# Designing a nanobody against a DUF6869 domain

The starting design is a 119-residue nanobody (VHH) that has no reliably modelled way of sitting on its target, a DUF6869 domain-containing protein from Caulobacteraceae. Every structure and outcome here reflects a prediction model's view of the interface, and none comes from the lab.

Target: MQTHHAHSNEEISRSWIAHYVRMGRPSSAAEIKAHDDDPDWWAVRTLMELDRQDPARALDITFLIAKGSDDAWVVENLGAGPLEDLIDGDPTLLDAIALETASNPRLKEALQSVWQGEMSDDTWARLRRIAGS

Starting binder: QVQLQESGGGLVQAGGSLRLSCAASGITFSFRSVAWYRQTPGKQRERIAIIKISGRTRYVDSVKGRFTISRDDAKNTMYLQMNSLIPEDTAVYYCNLLAFATPGSVGFWGRGTQVTVSS

A model of the two together, with the target as the first chain:
Amino acid sequence: MQTHHAHSNEEISRSWIAHYVRMGRPSSAAEIKAHDDDPDWWAVRTLMELDRQDPARALDITFLIAKGSDDAWVVENLGAGPLEDLIDGDPTLLDAIALETASNPRLKEALQSVWQGEMSDDTWARLRRIAGS
Amino acid sequence: QVQLQESGGGLVQAGGSLRLSCAASGITFSFRSVAWYRQTPGKQRERIAIIKISGRTRYVDSVKGRFTISRDDAKNTMYLQMNSLIPEDTAVYYCNLLAFATPGSVGFWGRGTQVTVSS
């Protein structure tokens, strides 16, 4: 039985990165369907579940992902996926994110891919200042 | 072969409701971003609602509170519940299957369904 305690943050981050590097930016139905069969898909699902169940741990994993890859597709999906979901769920996480960007430039870059969505104008303005735009 | 087919459009009076459906074949909606777009003549197609891969939803301001996007992964179908319709909602509505959470990514489009809201 796989639980959130079955894998380390490092294992999740490595498999999450591997999934997006292997899949790339899809351009066909076959490529989109292949994501469901990818051996590292479990890490993407695990991080989505952690967003709700243990947001502090999910945030730490996003920091590891940002430190572990320069791949543009990885950085884009990090921002538009788990980072956006975490910030939308708890805007106070921007405090830890702001501190981390000082030593984690890919995290700062990933913030460029975040959508305002349901975020308040104040949260959005703060996010944009952290991302350096 | 991947196909997305919208249904549920038609003519409705202002203040009325419609429910649009988008059924997929040849691909599943599970763990994918799915979205509704609309287009009025002479204007660019605009995204009005999305369910992200995480299950979270986003809406443009003009439909927020009136429209609800949802999906039933077991039926491989996405829905758009449209309440309190106004003539400005008149458009062709398209479903879109997006790859992952990235905005503006490639994906598959339906053929569209016309919604006409009369005053």

Residues are numbered sequentially along each chain, without an antibody numbering scheme. Each variant is built on, and compared with, the best design so far, called the reference.

## 1. R32K and S54N

The binder's R32 in CDR1 becomes lysine, and S54 in CDR2 becomes asparagine. With the starting pose uncertain, neither old residue has contacts to assign. Assuming the binder acquires both replacements, the complex is predicted to be more stable.

A defined pose appears, in which K32 rests against the target's I32 and forms a salt bridge with its D36, while N54 hydrogen bonds to the target's D85. Asparagine reaches further than serine and its amide is a good donor to a carboxylate, which may help settle CDR2, though either replacement could be responsible. Both are carried forward.

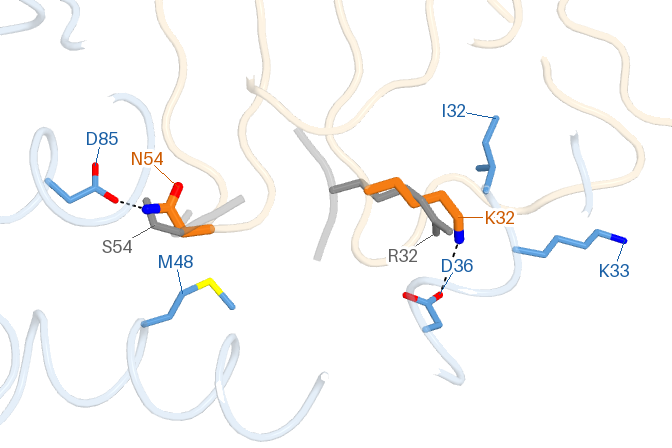
S54N and R32K near the target's I32, D36, M48 and D85, with old side chains in gray, new ones in orange and target residues in blue. Only one of the repeated predictions is pictured each time, with dashes for its possible hydrogen bonds; some don't hold up in repeat predictions, and the text doesn't count them.

## 2. S105T and F108W

Both replacements enlarge CDR3 residues. S105 has no consistent partner, while F108 lies against the target's S28, A29 and I32. The call for this pair is that predicted binding is down.

The model no longer places the binder with confidence, so there are no new contacts to read. Threonine's branch may constrain the loop, or the larger indole may fit poorly in this pose, but the two cannot be separated. The reference stays.

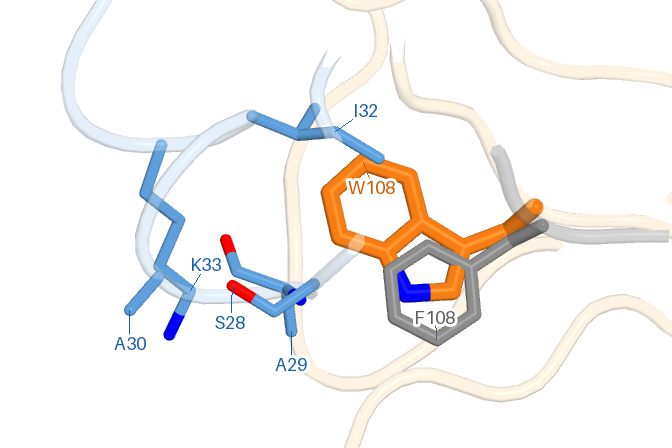
F108W beside the target's S28, A29 and I32, with the variant laid onto the earlier design's pose.

## 3. F100Q and F108W

In CDR3, F100 sits against the target's N77, A80 and G81, and F108 against its S28, A29 and I32. The variant with glutamine at 100 and tryptophan at 108 is predicted to lose affinity.

Its pose is uncertain. Small residues such as alanine and glycine leave a flat patch of helix that a ring can cover, and a flexible, polar glutamine is probably a poor substitute. F108W may also contribute, and neither is kept.

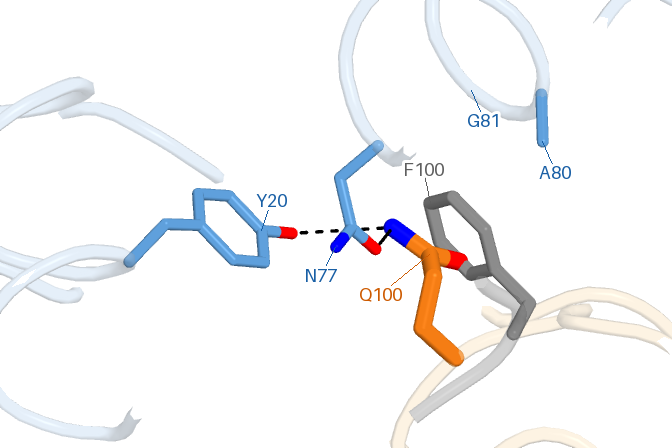
F100Q with the target's Y20, N77, A80 and G81.

## 4. R56L and V106L

Leucine replaces R56 in CDR2 and V106 in CDR3. R56 leans on the target's D85 and forms salt bridges with D85 and D88, while V106 touches the target's R25. In the model, the pair is a large loss for binding.

No dependable pose remains. Leucine cannot pair with carboxylates, so the missing charge beside this acidic patch is a plausible cause, although V106L is not tested separately. Both are dropped.

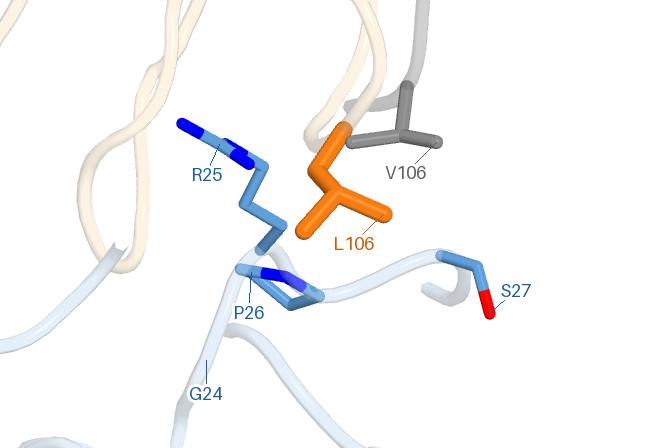
V106L near the target's G24, R25 and P26, with the variant laid onto the earlier design's pose.

## 5. F100A and G107E

F100, which covers the target's N77, A80 and G81, shrinks to alanine. G107, a CDR3 residue that only grazes the target's P26, becomes glutamate. With these replacements, the binder is predicted to hold the target far less firmly.

Again the model cannot settle on a placement. Alanine gives up nearly all of the ring's packing surface, and glutamate adds charge and bulk where glycine may be letting the loop turn. Either could account for the drop, and the reference is unchanged.

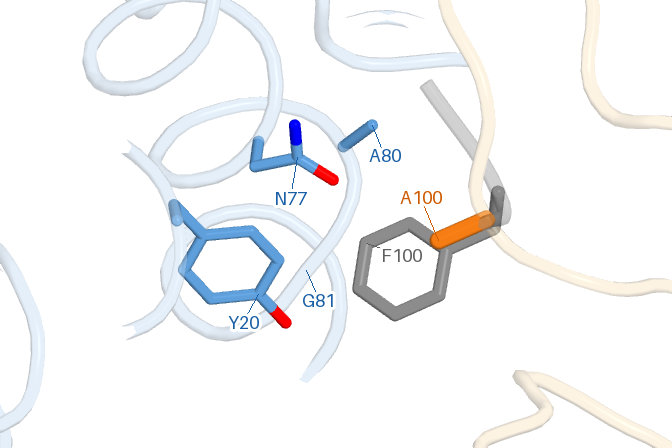
F100A alongside the target's Y20, N77, A80 and G81.

## 6. I27V and A99Y

I27 in CDR1, which contacts the target's I32, is shortened to valine. A99 in CDR3, which has no regular contact, grows to tyrosine. For this variant, we would expect weaker binding than the reference's.

The pose becomes unreliable. Valine may fall short of the target's I32, or tyrosine may crowd its surroundings, but there are no contacts to decide between these readings. Neither replacement is kept.

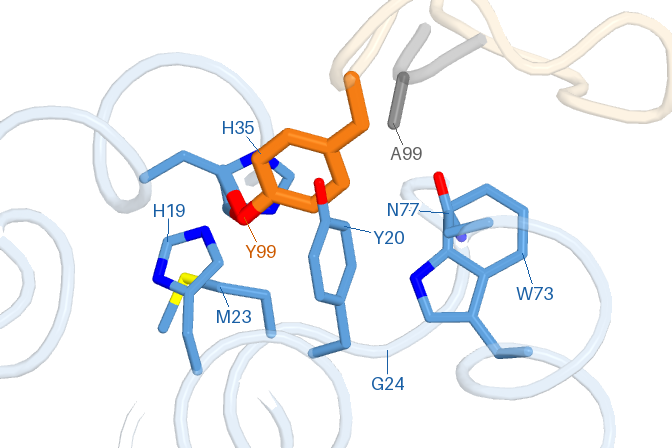
A99Y among the target's H19, Y20, H35, W73 and N77.

## 7. F31G and F100Y

F31 in CDR1, which rests on the target's W41, becomes glycine. F100, still against the target's N77, A80 and G81, gains a hydroxyl as tyrosine. Once the binder acquires both, the modelled complex is more stable.

The pose shifts. Y100 occupies a different site, lined by the target's H19, Y20, P26, H35 and W73, and hydrogen bonds to H19. The backbone of G31 bonds to the target's H35, and the binder's K32 picks up the target's K33 and H35. In exchange, A101 leaves the target's W73, F108 leaves its I32, and R56 comes near its like-charged R52.

Tyrosine seems well suited to a site that offers both rings to pack against and a histidine to bond with. Removing the bulk at 31 may let CDR1 come closer, so the credit stays with the pair. Both enter the reference.

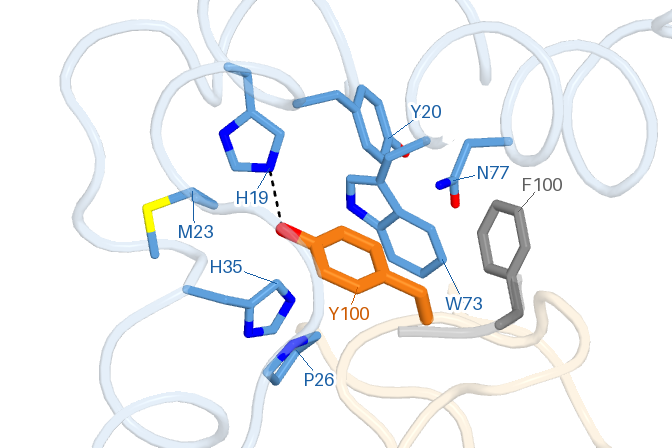
F100Y with the target's H19, Y20, P26, H35 and W73.

## 8. Y59R

Y59, at the end of CDR2, only brushes the target's E118 and is replaced by arginine. Here the prediction is that binding is up.

R59 forms a salt bridge with E118, and their backbones also hydrogen bond. F108 regains the target's I32. Some contacts go: the binder's K32 with the target's K33, R56 with the backbone of the target's D85, and P103 with the target's W115.

As the only replacement, Y59R owns the gain. A long, positive side chain probably turns a glancing contact with this acidic loop into an anchor. It is carried forward.

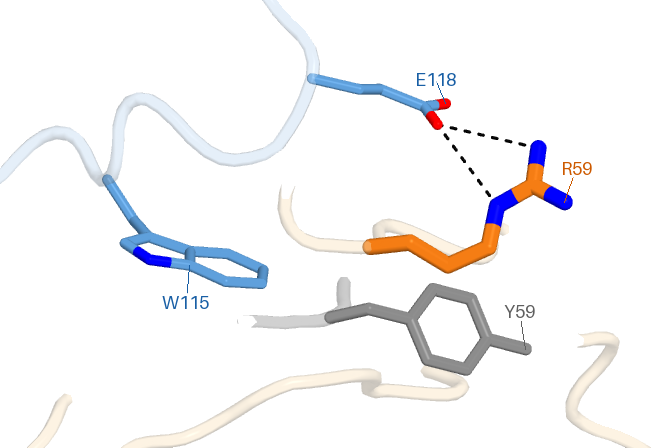
Y59R next to the target's W115 and E118.

## 9. N54E and A99F

N54 packs against the target's M48, hydrogen bonds to its D85, and bonds through its own backbone to the target's R52. A99 now nestles against the target's I32 and H35. The variant with glutamate at 54 and phenylalanine at 99 is predicted to lose a great deal of affinity.

E54 puts a negative charge close to D85, and F99 touches I32 but not H35. The binder also loses the bond from its G26 to the target's K33, the bond from R58 to the backbone of the target's W115, and Y100's packing on H35. Repulsion in place of a hydrogen bond is a likely cause, and a ring at 99 may also disturb its neighbor Y100. Both are discarded.

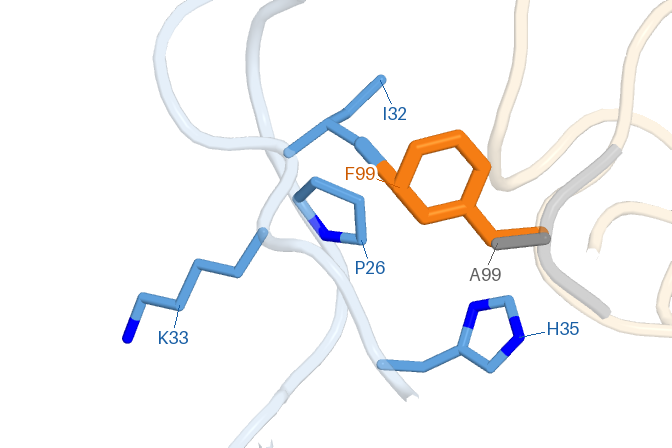
A99F beside the target's P26, I32, K33 and H35.

## 10. G31A

G31, whose backbone hydrogen bonds to the target's H35, gains a methyl group. As modelled, G31A makes essentially no difference to binding.

A31 keeps that bond and adds a contact with the target's D36. Since the bond comes from the main chain, it is reasonable that either small residue can supply it, and the extra contact seems to be worth little. The reference keeps glycine.

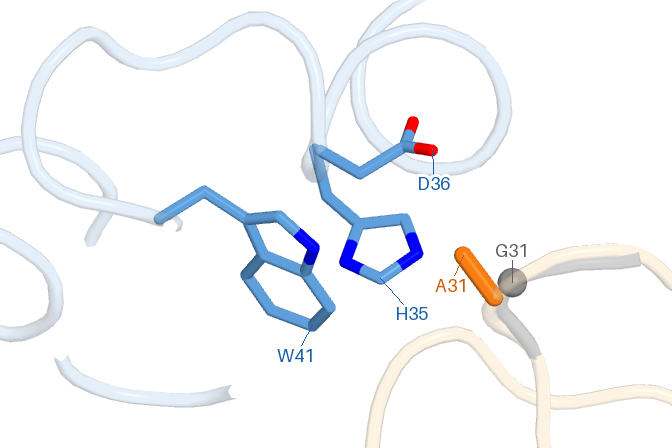
G31A near the target's H35, D36 and W41.

## 11. T102S and F108W

T102 in CDR3 lies against the target's W73 and A80 and hydrogen bonds to its N77, while F108 contacts the target's A29 and I32. With serine at 102 and tryptophan at 108, the binder is expected to hold the target more firmly.

S102 packs against W73 and the target's E76, and its hydrogen bond moves to E76. The backbone of the binder's G104 now bonds to E76 too. W108 keeps A29 but not I32, and the framework residue V2 joins it on A29.

Losing threonine's methyl may let the loop settle against the glutamate. F108W also appears in the weaker variants 2 and 3, but with other partners and an earlier pose, so its own effect remains unknown. Both replacements are carried forward.

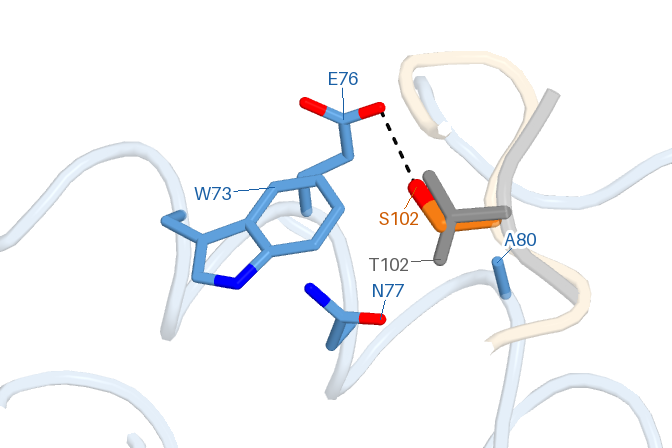
T102S with the target's W73, E76, N77 and A80.

## 12. V34A and Y100Q

V34 in CDR1 has no lasting target contact and becomes alanine. Y100, which bonds to the target's H19 and packs among its H19, Y20, P26, H35 and W73, becomes glutamine. We would expect this variant to bind far more weakly than the reference.

A34 still has no steady partner, and Q100 retains only W73. The backbone bonds from G31 to the target's H35 and from N54 to the target's R52 disappear. New salt bridges, from K32 to the target's D36 and from R56 to its D85, do not make up the difference. Emptying the aromatic site is the likeliest cause, though V34A could also loosen the nanobody's own packing. Neither is kept.

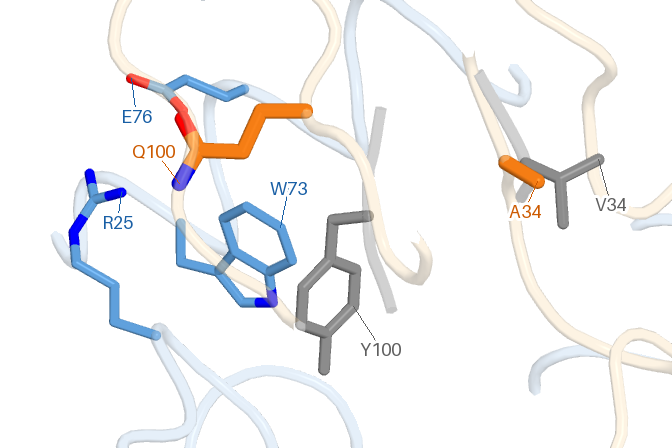
Y100Q and V34A with the target's R25, W73 and E76, the old binder laid onto the new pose.

## 13. Y100Q and S105T

Glutamine again replaces Y100 in its ring-lined site, and threonine replaces S105, which lightly touches the target's R25, P26, W73 and E76. If the binder acquires this pair, the complex is predicted to be much less stable.

The pose moves, leaving Q100 just skimming the target's W73 and W115, and T105 its R25. I53 gains the target's W41 and W108 its I32, but G31, N54 and R58 lose their hydrogen bonds to the target's H35, R52 and W115, respectively. The shared Y100Q points to the missing ring, without clearing S105T. The reference stands.

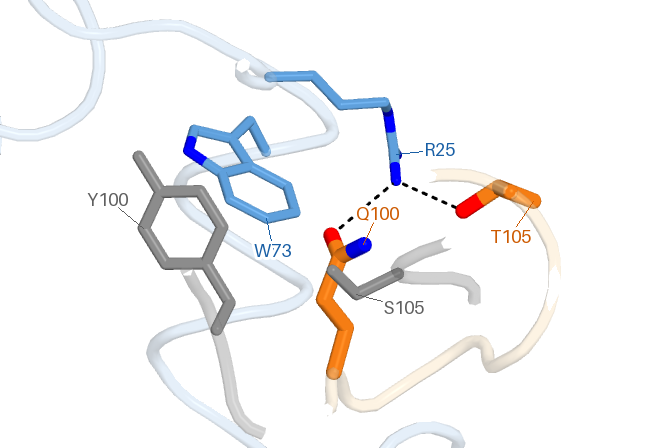
Y100Q and S105T with the target's R25 and W73, the old binder laid onto the new pose.

## 14. G31F and S105T

G31, bonded through its backbone to the target's H35, returns to phenylalanine. S105, in light contact with the target's R25, P26, W73 and E76, becomes threonine. The computed call is that binding is down.

F31 keeps the backbone bond, T105 packs against W73, and the binder's K32 and W108 gain packing. However, V2 leaves the target's A29, and G104 loses its bond to E76. Threonine may nudge the neighboring G104 out of place, or the ring at 31 may be awkward, but the contacts do not clearly explain the loss. Both are dropped.

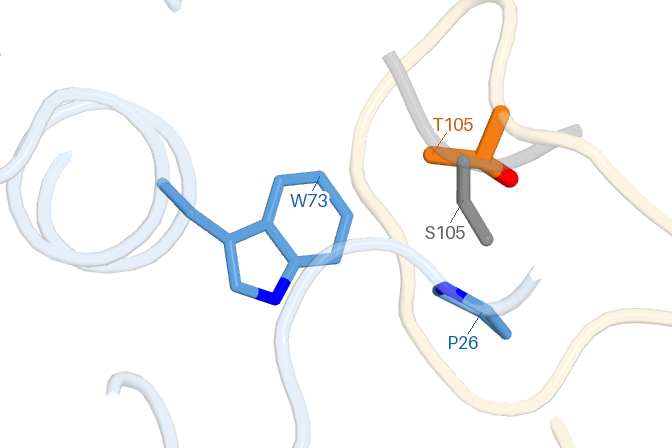
S105T beside the target's P26 and W73.

## 15. Y100Q

Here glutamine replaces Y100 with no other change, at the site formed by the target's H19, Y20, P26, H35 and W73. The Y100Q variant is predicted to lose much of its affinity.

The binder shifts, and Q100 hydrogen bonds to the target's N77 instead. The binder's V2, G26 and I27 lose their contacts with the target's A29, K33 and I32, respectively. New contacts, including a salt bridge from R56 to the target's D88, do not compensate.

This replacement alone is therefore enough for a large predicted loss, which supports the reading of variants 12 and 13. Glutamine can hydrogen bond, but it apparently cannot replace the ring that holds the binder in position. Y100 stays.

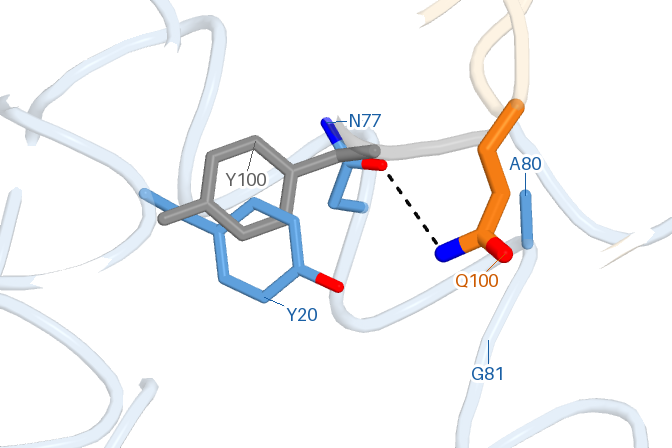
Y100Q with the target's Y20, N77, A80 and G81, the old binder laid onto the new pose.

## The resulting design

The best design is variant 11, which carries F31G, R32K, S54N, Y59R, F100Y, T102S and F108W. Its interface is modelled with confidence, and its predicted binding is far better than the starting design's.

Final binder: QVQLQESGGGLVQAGGSLRLSCAASGITFSGKSVAWYRQTPGKQRERIAIIKINGRTRRVDSVKGRFTISRDDAKNTMYLQMNSLIPEDTAVYYCNLLAYASPGSVGWWGRGTQVTVSS

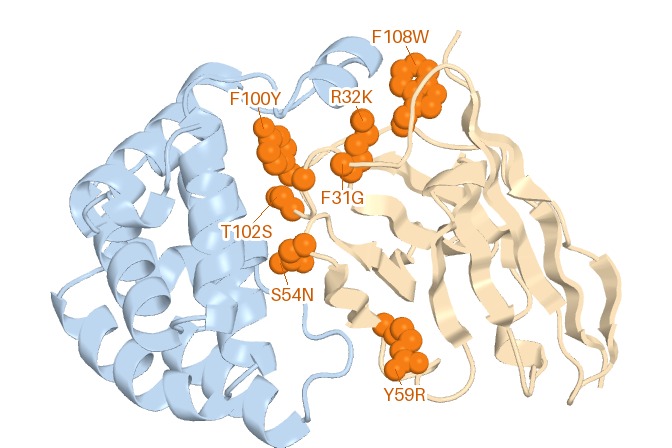
The whole final complex, with the target in pale blue, the binder in pale orange and side chains that differ from the start as orange spheres.

## What this target wants from a binder

Above all, the predictions favor tyrosine at binder position 100, filling the site made by the target's H19, Y20, P26, H35 and W73 and bonding to H19. Nearby, the best design uses S102 and the backbone of G104 to engage the target's E76.

Across CDR2, they favor positive side chains facing the target's acidic surface. The binder's K52 pairs with the target's E84 and D85, R56 with D51, R58 with E84 and D88, and R59 with E118, although only R59 is tested on its own. A neutral hydrogen bond donor such as asparagine suits position 54, beside the target's D85.

Around the target's A29, I32, K33 and H35, the favored design combines backbone bonds from its G26 and G31 with packing from its V2, I27, K32, A99 and W108. Glycine and alanine serve about equally well at 31.

The clearest thing to avoid is glutamine at 100. The predictions also lean against removing the ring there in other ways, an acid at 54, leucine at 56, a large ring at 99 and threonine at 105, though each of these appears only alongside another replacement.